# Fitting a minibinder to a NifU family protein

A tryptophan sits on one helix of this NifU family protein from Chloroflexota, in a site that also includes two tyrosines and a short loop. An 85-residue helical minibinder covers the site with its first, second and fourth helices. Every structure and every shift in binding described here comes from computation, with nothing measured at the bench.

The target sequence: MTDQTTTDEQRLKDLLQNISSYMEQYHNGWVKYVEFDGKVLKVQLGGACNGCDLTQTTLNGWIAGTIKPFFPQIESVEAV

The starting binder: MSKEMRAMGRMLLAMAYEVKGMGSEKEIKRLAEEAVETMSPEEIIREGEEAVEIYAKIAESEREMMNLAILKGTLNEFKAMVANQ

Predicted complex (target, then binder):
């Protein structure tokens, strides 16, 4: 197994971990990578943010807007 | 401000204070929690924009560029919330 074919996937996971660290720090929430099919990134949202001040729609938009410069091919971020 | 705007604004302020070196993680959280309750949306945006300007000049590593992207994304999401008020 070569890391070259999954380098973008690993970078996406790393970016999501950084985003999750900010969510954990300030909102008691988290986001986890689920899968990415090349167009749609599926994530899991959890922690206090499931019932907190930020809606799932807002969180998806914030995550999508943050990752787009690194992954412009992403069309949407969906919470599962 | 709505609850949602305050939550996003608090996070934006905390990121901005971190860029400016305004204290430990704990102190920055406290400062952001207090500031979001007294600042206008426009003042919060200005704080975030200043932080982006500062950090964009010094960010170099991939981790730092990821942190810059998170700061920019947070600023832009907050701006969108304000524009929809």
């Amino acid at each position: 197994m070569t890391d070259q074919t999954t380098t973008d996937e690993q970078r996406l996971k790393d970016l999501l971990q950084n985003i999750s660290s900010y969510m954990e720090q300030y909102h008691n929430g988290w986001v986890k990578y689920v899968e990415f099919d090349g167009k749609v990134l599926k994530v899991q949202l959890g922690g206090a943010c499931n019932g907190c001040d930020l809606t799932q729609t807002t969180l998806n938009g914030w995550i999508a807007g943050t990752i787009k410069p690194f992954f412009p091919q992403i069309e949407s971020v969906e919470a599962v | 401000m709505s609850k949602e705007m305050r939550a996003m604004g608090r996070m934006l302020l905390a990121m901005a204070y971190e860029v400016k070196g305004m204290g430990s993680e704990k102190e920055i959280k406290r400062l952001a929690e207090e500031a979001v309750e007294t600042m206008s949306p426009e003042e919060i945006i200005r704080e975030g924009e200043e932080a982006v300007e500062i950090y964009a000049k010094i960010a170099e590593s991939e981790r730092e560029m990821m942190n810059l992207a998170i700061l920019k994304g947070t600023l832009n999401e907050f701006k969108a919330m304000v524009a929809n008020q």

Each variant is compared with the baseline, the best design up to that point.

1. Does E4D/I70M/G73N weaken or strengthen the predicted association with the target? It strengthens it. On the binder's fourth helix, Gly73 only grazes the target, whereas Asn73 hydrogen bonds to the target's Thr66 and Trp62 backbone and rests against its Gly65. The binder's Met70 trades the target's Asn18 and Ile19 for Trp62. On the first helix, Asp4 keeps glutamate's hydrogen bonds to the target's Thr55 and Thr58, and Arg10 gains a salt bridge to the target's Asp53. The credit cannot be divided, and all three changes enter the baseline.

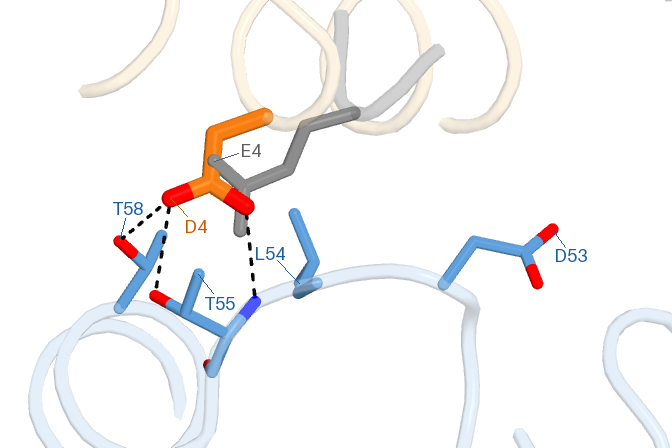
E4D beside the target's Asp53, Leu54, Thr55 and Thr58, with the old side chain gray, the new one orange and target residues blue. These views use one predicted model apiece and draw its polar contacts as dashes; the description keeps to bonds found in a majority of the models.

2. Is D4E/N73G predicted to raise, lower or preserve binding? It lowers it sharply. Glu4 still bonds to both target threonines, but Gly73 has no side chain to replace asparagine's hydrogen bonds, and the binder's Arg10 loses its salt bridge. Only Met70 now differs from the starting design, so the earlier gain probably depends on Asp4, Asn73 or both.

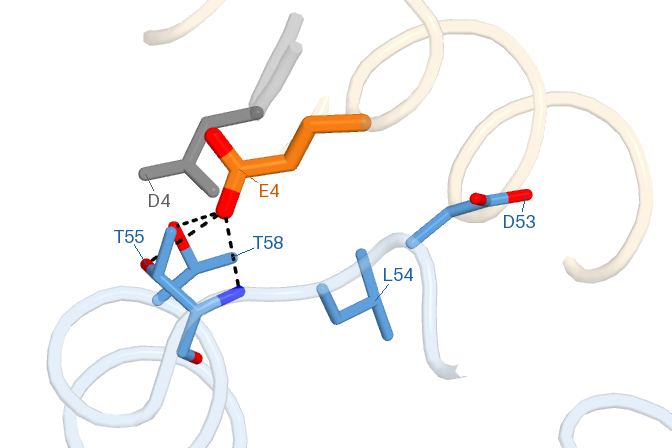
D4E with the target's Asp53, Leu54, Thr55 and Thr58.

3. Does K29Y/M66S/M70I sacrifice predicted binding strength? Yes, some is lost. The binder's Met66, on the fourth helix, spreads across the target's Leu15, Asn18, Ile19, Thr66 and Phe70. Serine offers only a hydrogen bond to Asn18, probably a poor trade on such a greasy patch. Ile70 gives up the target's Trp62, while Tyr29, on the second helix, meets the target's Tyr26 as lysine does.

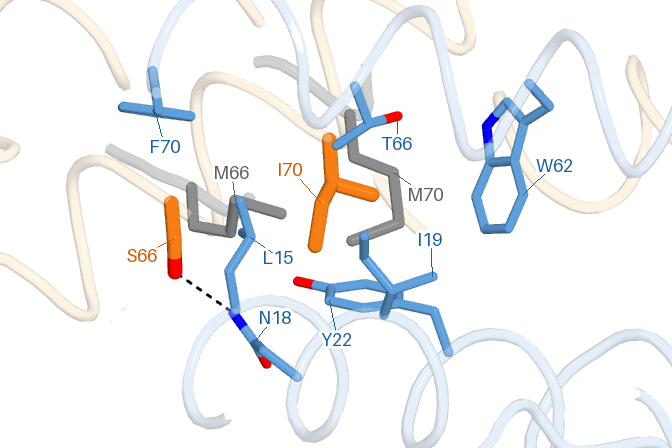
M70I and M66S among the target's Leu15, Asn18, Ile19, Tyr22, Trp62, Thr66 and Phe70.

4. Does E18K/M70I make the modelled association weaker or stronger? Weaker. The binder's Glu18 only brushes the target's Gln25 and Tyr26, and lysine finds no lasting partner. Ile70 again shifts from the target's Trp62 toward Asn18 and Ile19, which the binder's Met66 stops touching. Unbranched methionine may share this space better, though the charge reversal could also matter.

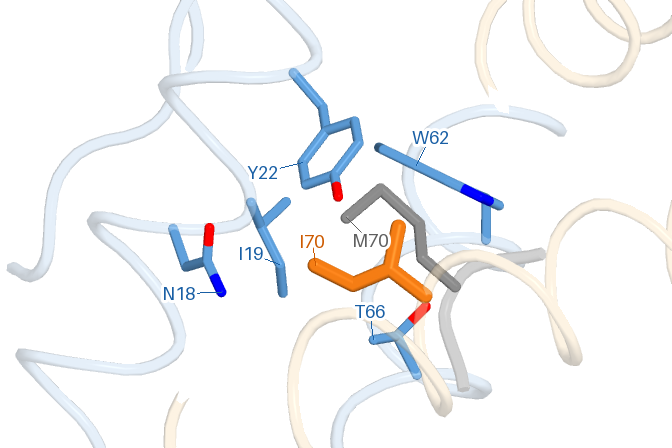
M70I with the target's Asn18, Ile19, Tyr22, Trp62 and Thr66.

5. Should we expect D4P/E25N to raise, lower or preserve binding? The prediction is that it lowers it. Proline has no polar side chain to take over from Asp4, so the hydrogen bonds to the target's Thr55 and Thr58 vanish, a likely cause of the drop. On the second helix, the binder's Asn25 gains a hydrogen bond to the target's Gln25 but leaves Tyr26.

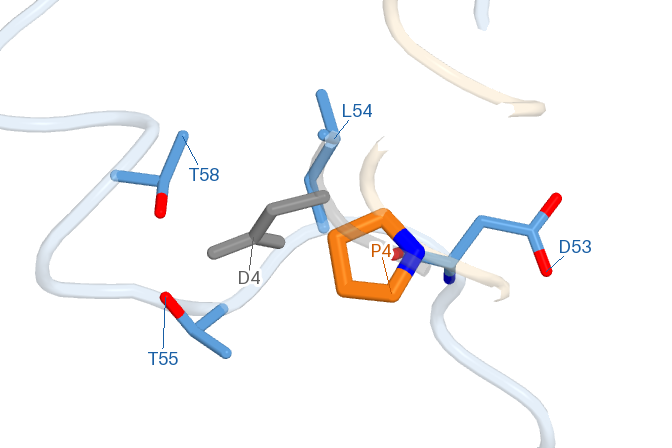
D4P near the target's Asp53, Leu54, Thr55 and Thr58.

6. Does M15L/M70L/M81T cost any predicted strength? Yes, a great deal. The binder's Leu15 still meets the target's Tyr22, Leu70 keeps methionine's partners, and Thr81 gives up only a faint touch on the target's Thr58. These contacts do little to explain the loss. Nearby, though, the binder's Met11 leaves the target's Leu54, and its Met66 leaves Asn18 and Ile19, hinting at a subtly altered fit.

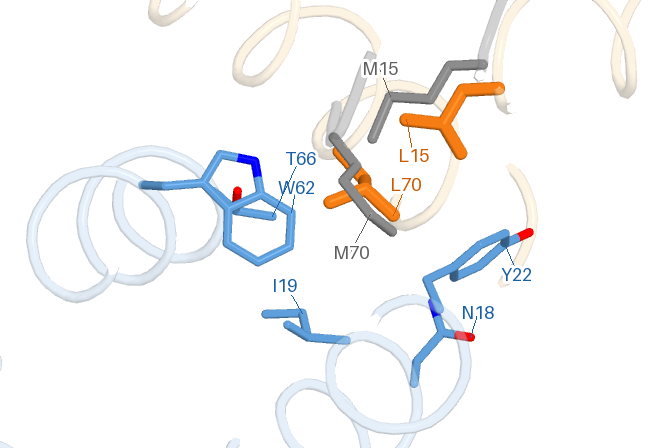
M70L and M15L with the target's Asn18, Ile19, Tyr22, Trp62 and Thr66.

7. Does R10L/N73Q weaken or strengthen the computed association? It weakens it. Uncharged leucine cannot replace the salt bridge from the binder's Arg10 to the target's Asp53. Gln73 lies against the target's Trp62, Gly65 and Thr66 but makes neither of asparagine's hydrogen bonds, perhaps because one extra carbon carries the amide past its partners. Either loss could be responsible.

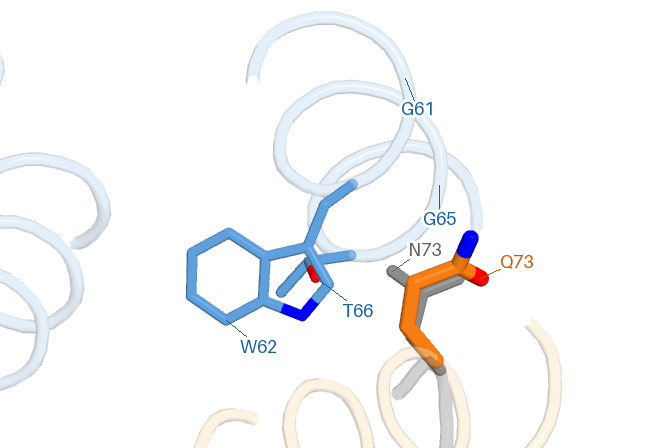
N73Q against the target's Gly61, Trp62, Gly65 and Thr66.

8. Does predicted binding rise, fall or hold with D4N/M81V? It falls steeply. The binder's Asn4 keeps hydrogen bonds to the target's Thr58 and Thr55 backbone but loses the one to Thr55's side chain. A neutral amide may serve these threonines less well than a carboxylate. Val81 skims Thr58 as methionine does, yet the binder's Met11 and Met66 also shed contacts, so the cause stays uncertain.

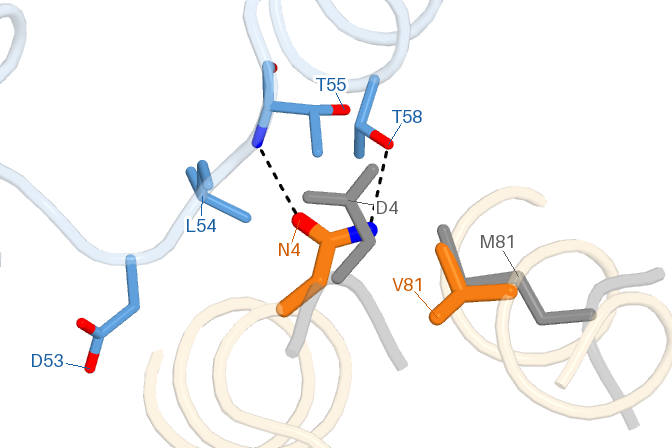
D4N and M81V with the target's Asp53, Leu54, Thr55 and Thr58.

9. Does R63S/M65V/A69L give up predicted binding strength? Yes, by a wide margin. On the fourth helix, Ser63 and Val65 lose light touches on the target's Asn18 and Phe70, respectively. Leu69 sits against Phe70 just as alanine does. The larger side chain may crowd that ring, but the contacts leave so large a drop unexplained.

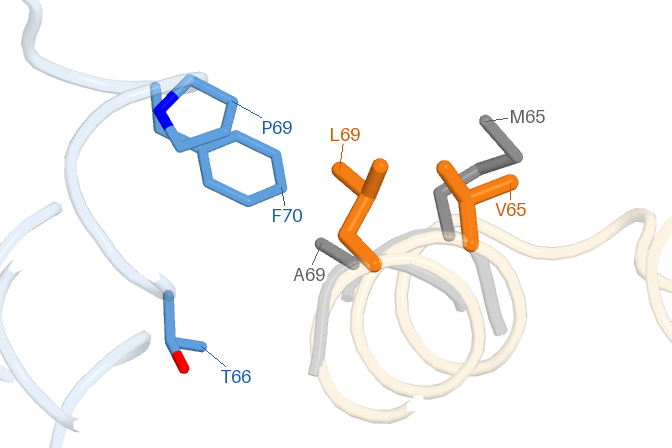
A69L and M65V near the target's Thr66, Pro69 and Phe70.

10. Does E62A/E77D weaken or strengthen the association in the model? It does neither. Alanine removes the salt bridge from the binder's Glu62 to the target's Arg11, and Asp77, like glutamate, only grazes the target's Trp62. That salt bridge appears dispensable, as ion pairs exposed to water often are. The baseline stays as it is.

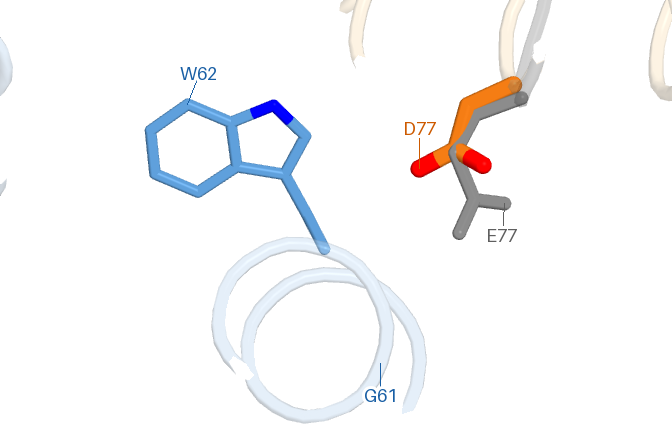
E77D beside the target's Gly61 and Trp62.

11. Is D4Y/A7V expected to raise, lower or preserve binding? It lowers it greatly. The binder's Tyr4 touches the target's Thr55 but makes none of aspartate's hydrogen bonds. Ala7 nestles against the target's Asp53 and Leu54, whereas valine meets His27 instead. The binder's Met8, Arg10 and Met11 lose their loop contacts too, suggesting that the added bulk pushes the first helix away from the loop.

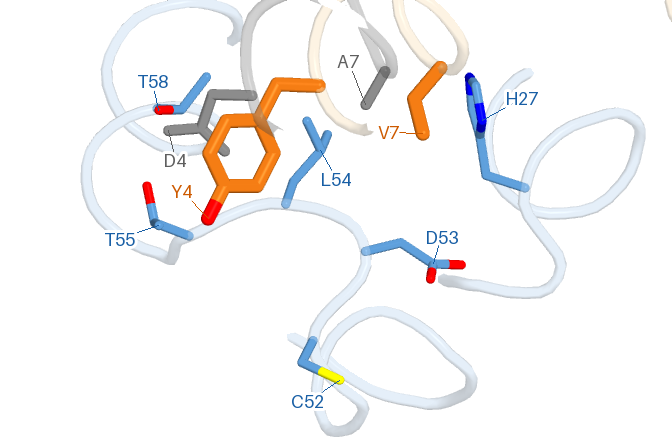
D4Y and A7V with the target's His27, Cys52, Asp53, Leu54, Thr55 and Thr58.

12. Does A7K/M66T/N73L sacrifice modelled binding strength? Yes, heavily. The binder can no longer be placed on the target with confidence, so there are no new contacts to read. In the binder, a long lysine replaces the small residue facing the loop, a short threonine replaces the wide-reaching Met66, and leucine removes Asn73's hydrogen-bonding amide. Any of these could contribute.

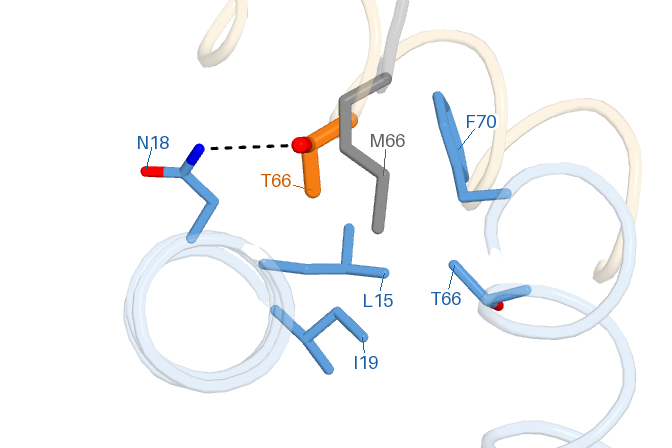
M66T with the target's Leu15, Asn18, Ile19, Thr66 and Phe70.

13. Does M11E/M15L/E77D loosen or tighten the predicted association? It loosens it. From the first helix, Met11 lies against the target's His27, Leu54 and Trp62. Glutamate hydrogen bonds to the target's Tyr22 and His27 but abandons Leu54 and Trp62, and a charge probably suits this oily spot poorly. The binder's Leu15 and Asp77 change little in their contacts, though neither is tested alone.

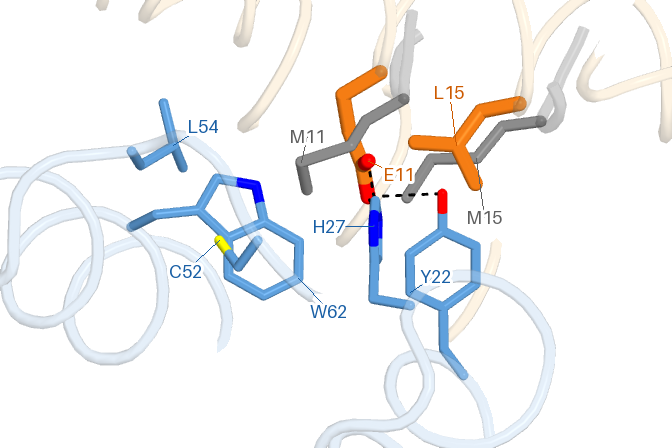
M11E and M15L among the target's Tyr22, His27, Cys52, Leu54 and Trp62.

14. Does R10I/M70A raise, lower or preserve computed binding? It lowers it. The binder's Ile10 has no stable contact in place of the salt bridge to the target's Asp53. Ala70 reaches the target's Tyr22 but falls short of Trp62 and Thr66, presumably leaving a gap. The two effects cannot be separated here.

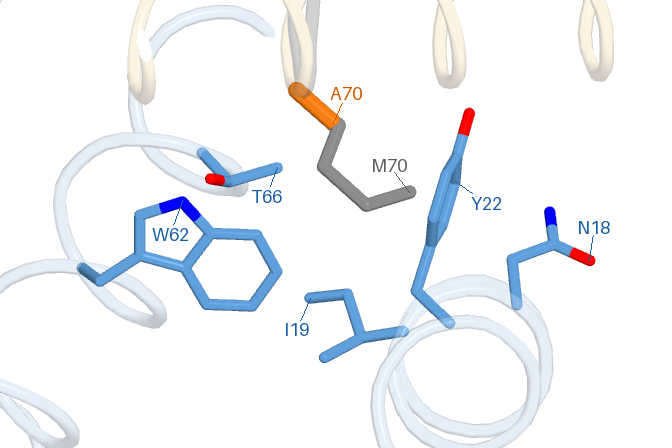
M70A with the target's Asn18, Ile19, Tyr22, Trp62 and Thr66.

15. Is predicted strength sacrificed with M8F/R10K/E77I? Yes, a large amount. The binder's Phe8 keeps the target's Trp62 but swaps Leu54 for Thr58. Lys10, despite its positive charge, makes no salt bridge to the target's Asp53, and Ile77 settles against Trp62. The binder's Asp4, Ala7 and Met11 also lose loop contacts, so the rigid phenyl ring or the missing bridge may unseat the first helix.

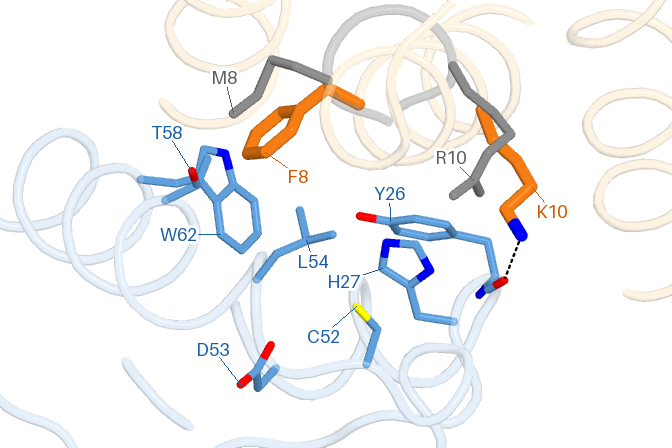
M8F and R10K with the target's Tyr26, His27, Cys52, Asp53, Leu54, Thr58 and Trp62.

16. Does K3R/E25I weaken or strengthen the predicted association? It strengthens it. The binder's Lys3 has no lasting partner, while arginine hydrogen bonds to the backbone of the target's Asp53, adding another tie to the loop. Ile25 meets the target's Gln25 and Tyr26 as glutamate does, and its nonpolar surface may suit the tyrosine ring better. Either could supply the gain, and both join the baseline.

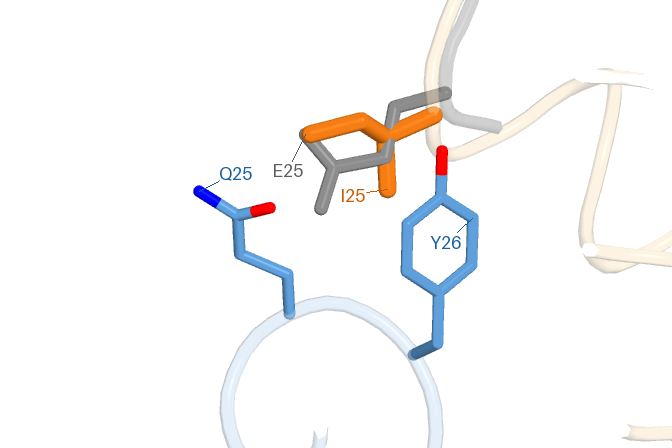
E25I against the target's Gln25 and Tyr26.

17. Is A14V/M66I/A69R predicted to raise, lower or preserve binding? It lowers it severely. The binder's Ile66 keeps the target's Leu15 and Asn18 but misses Ile19, Thr66 and Phe70, suggesting that reach matters here as well as greasiness. Arg69 touches the target's Thr66, Pro69 and Phe70, yet may crowd a place where alanine fits. Val14 keeps alanine's contact with the target's Tyr26.

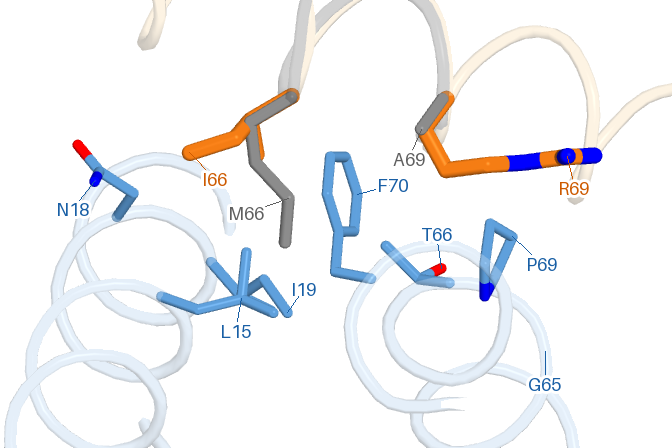
M66I and A69R among the target's Leu15, Asn18, Ile19, Gly65, Thr66, Pro69 and Phe70.

18. Does R3Q/E62W/R63F sacrifice predicted binding strength? Yes, it does. The binder's Gln3 keeps the hydrogen bond to the target's Asp53 backbone, and Phe63 only grazes the target's Asn18. The new tryptophan at binder position 62 exchanges the salt bridge for contact with the target's Phe70, while the binder's Met66 loses Phe70 and Ile19. Since variant 10 tolerates losing that bridge, displacing Met66 is a more plausible cause.

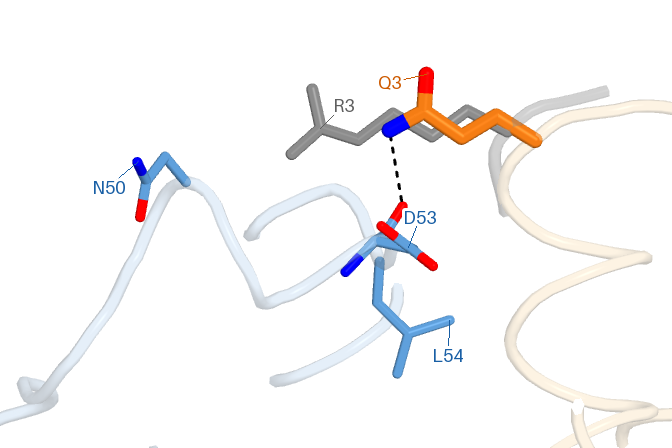
R3Q near the target's Asn50, Asp53 and Leu54.

The best design overall is variant 16, which carries K3R/E4D/E25I/I70M/G73N. Its interface is modelled with confidence, and it is predicted to bind far better than the starting design.

The final binder: MSRDMRAMGRMLLAMAYEVKGMGSIKEIKRLAEEAVETMSPEEIIREGEEAVEIYAKIAESEREMMNLAMLKNTLNEFKAMVANQ

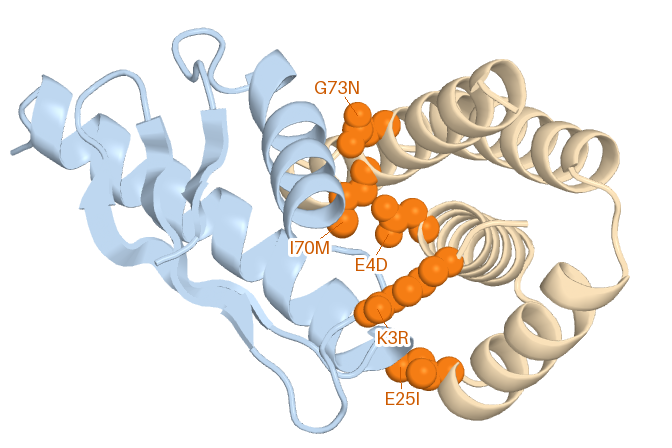
The final complex, with the target pale blue, the binder pale orange and side chains that differ from the start as orange spheres.

So what does this target want? Because the changes come in groups, each preference is an inference. Around the target's loop, the predictions favor a close-fitting first helix: aspartate at binder position 4 for Thr55 and Thr58, arginines at 3 and 10 for Asp53, a small alanine at 7, and methionines at 8 and 11 against Leu54 and Trp62. On the second helix, they favor isoleucine at 25 beside the target's Tyr26.

On the fourth helix, they favor asparagine at 73 for hydrogen bonds to the target's Thr66 and Trp62 backbone, with the binder's Thr74 also bonding to Trp62. Long, flexible methionines at 66 and 70 cover the target's nonpolar surface from Leu15 and Tyr22 to Phe70, with alanine at 69 alongside. The salt bridge from the binder's Glu62 looks optional. The predictions argue against extra bulk at binder positions 7, 8 and 69, a negative charge at 11, shorter or branched residues at 66 and 70, and giving up the polar contacts at 4, 10 and 73.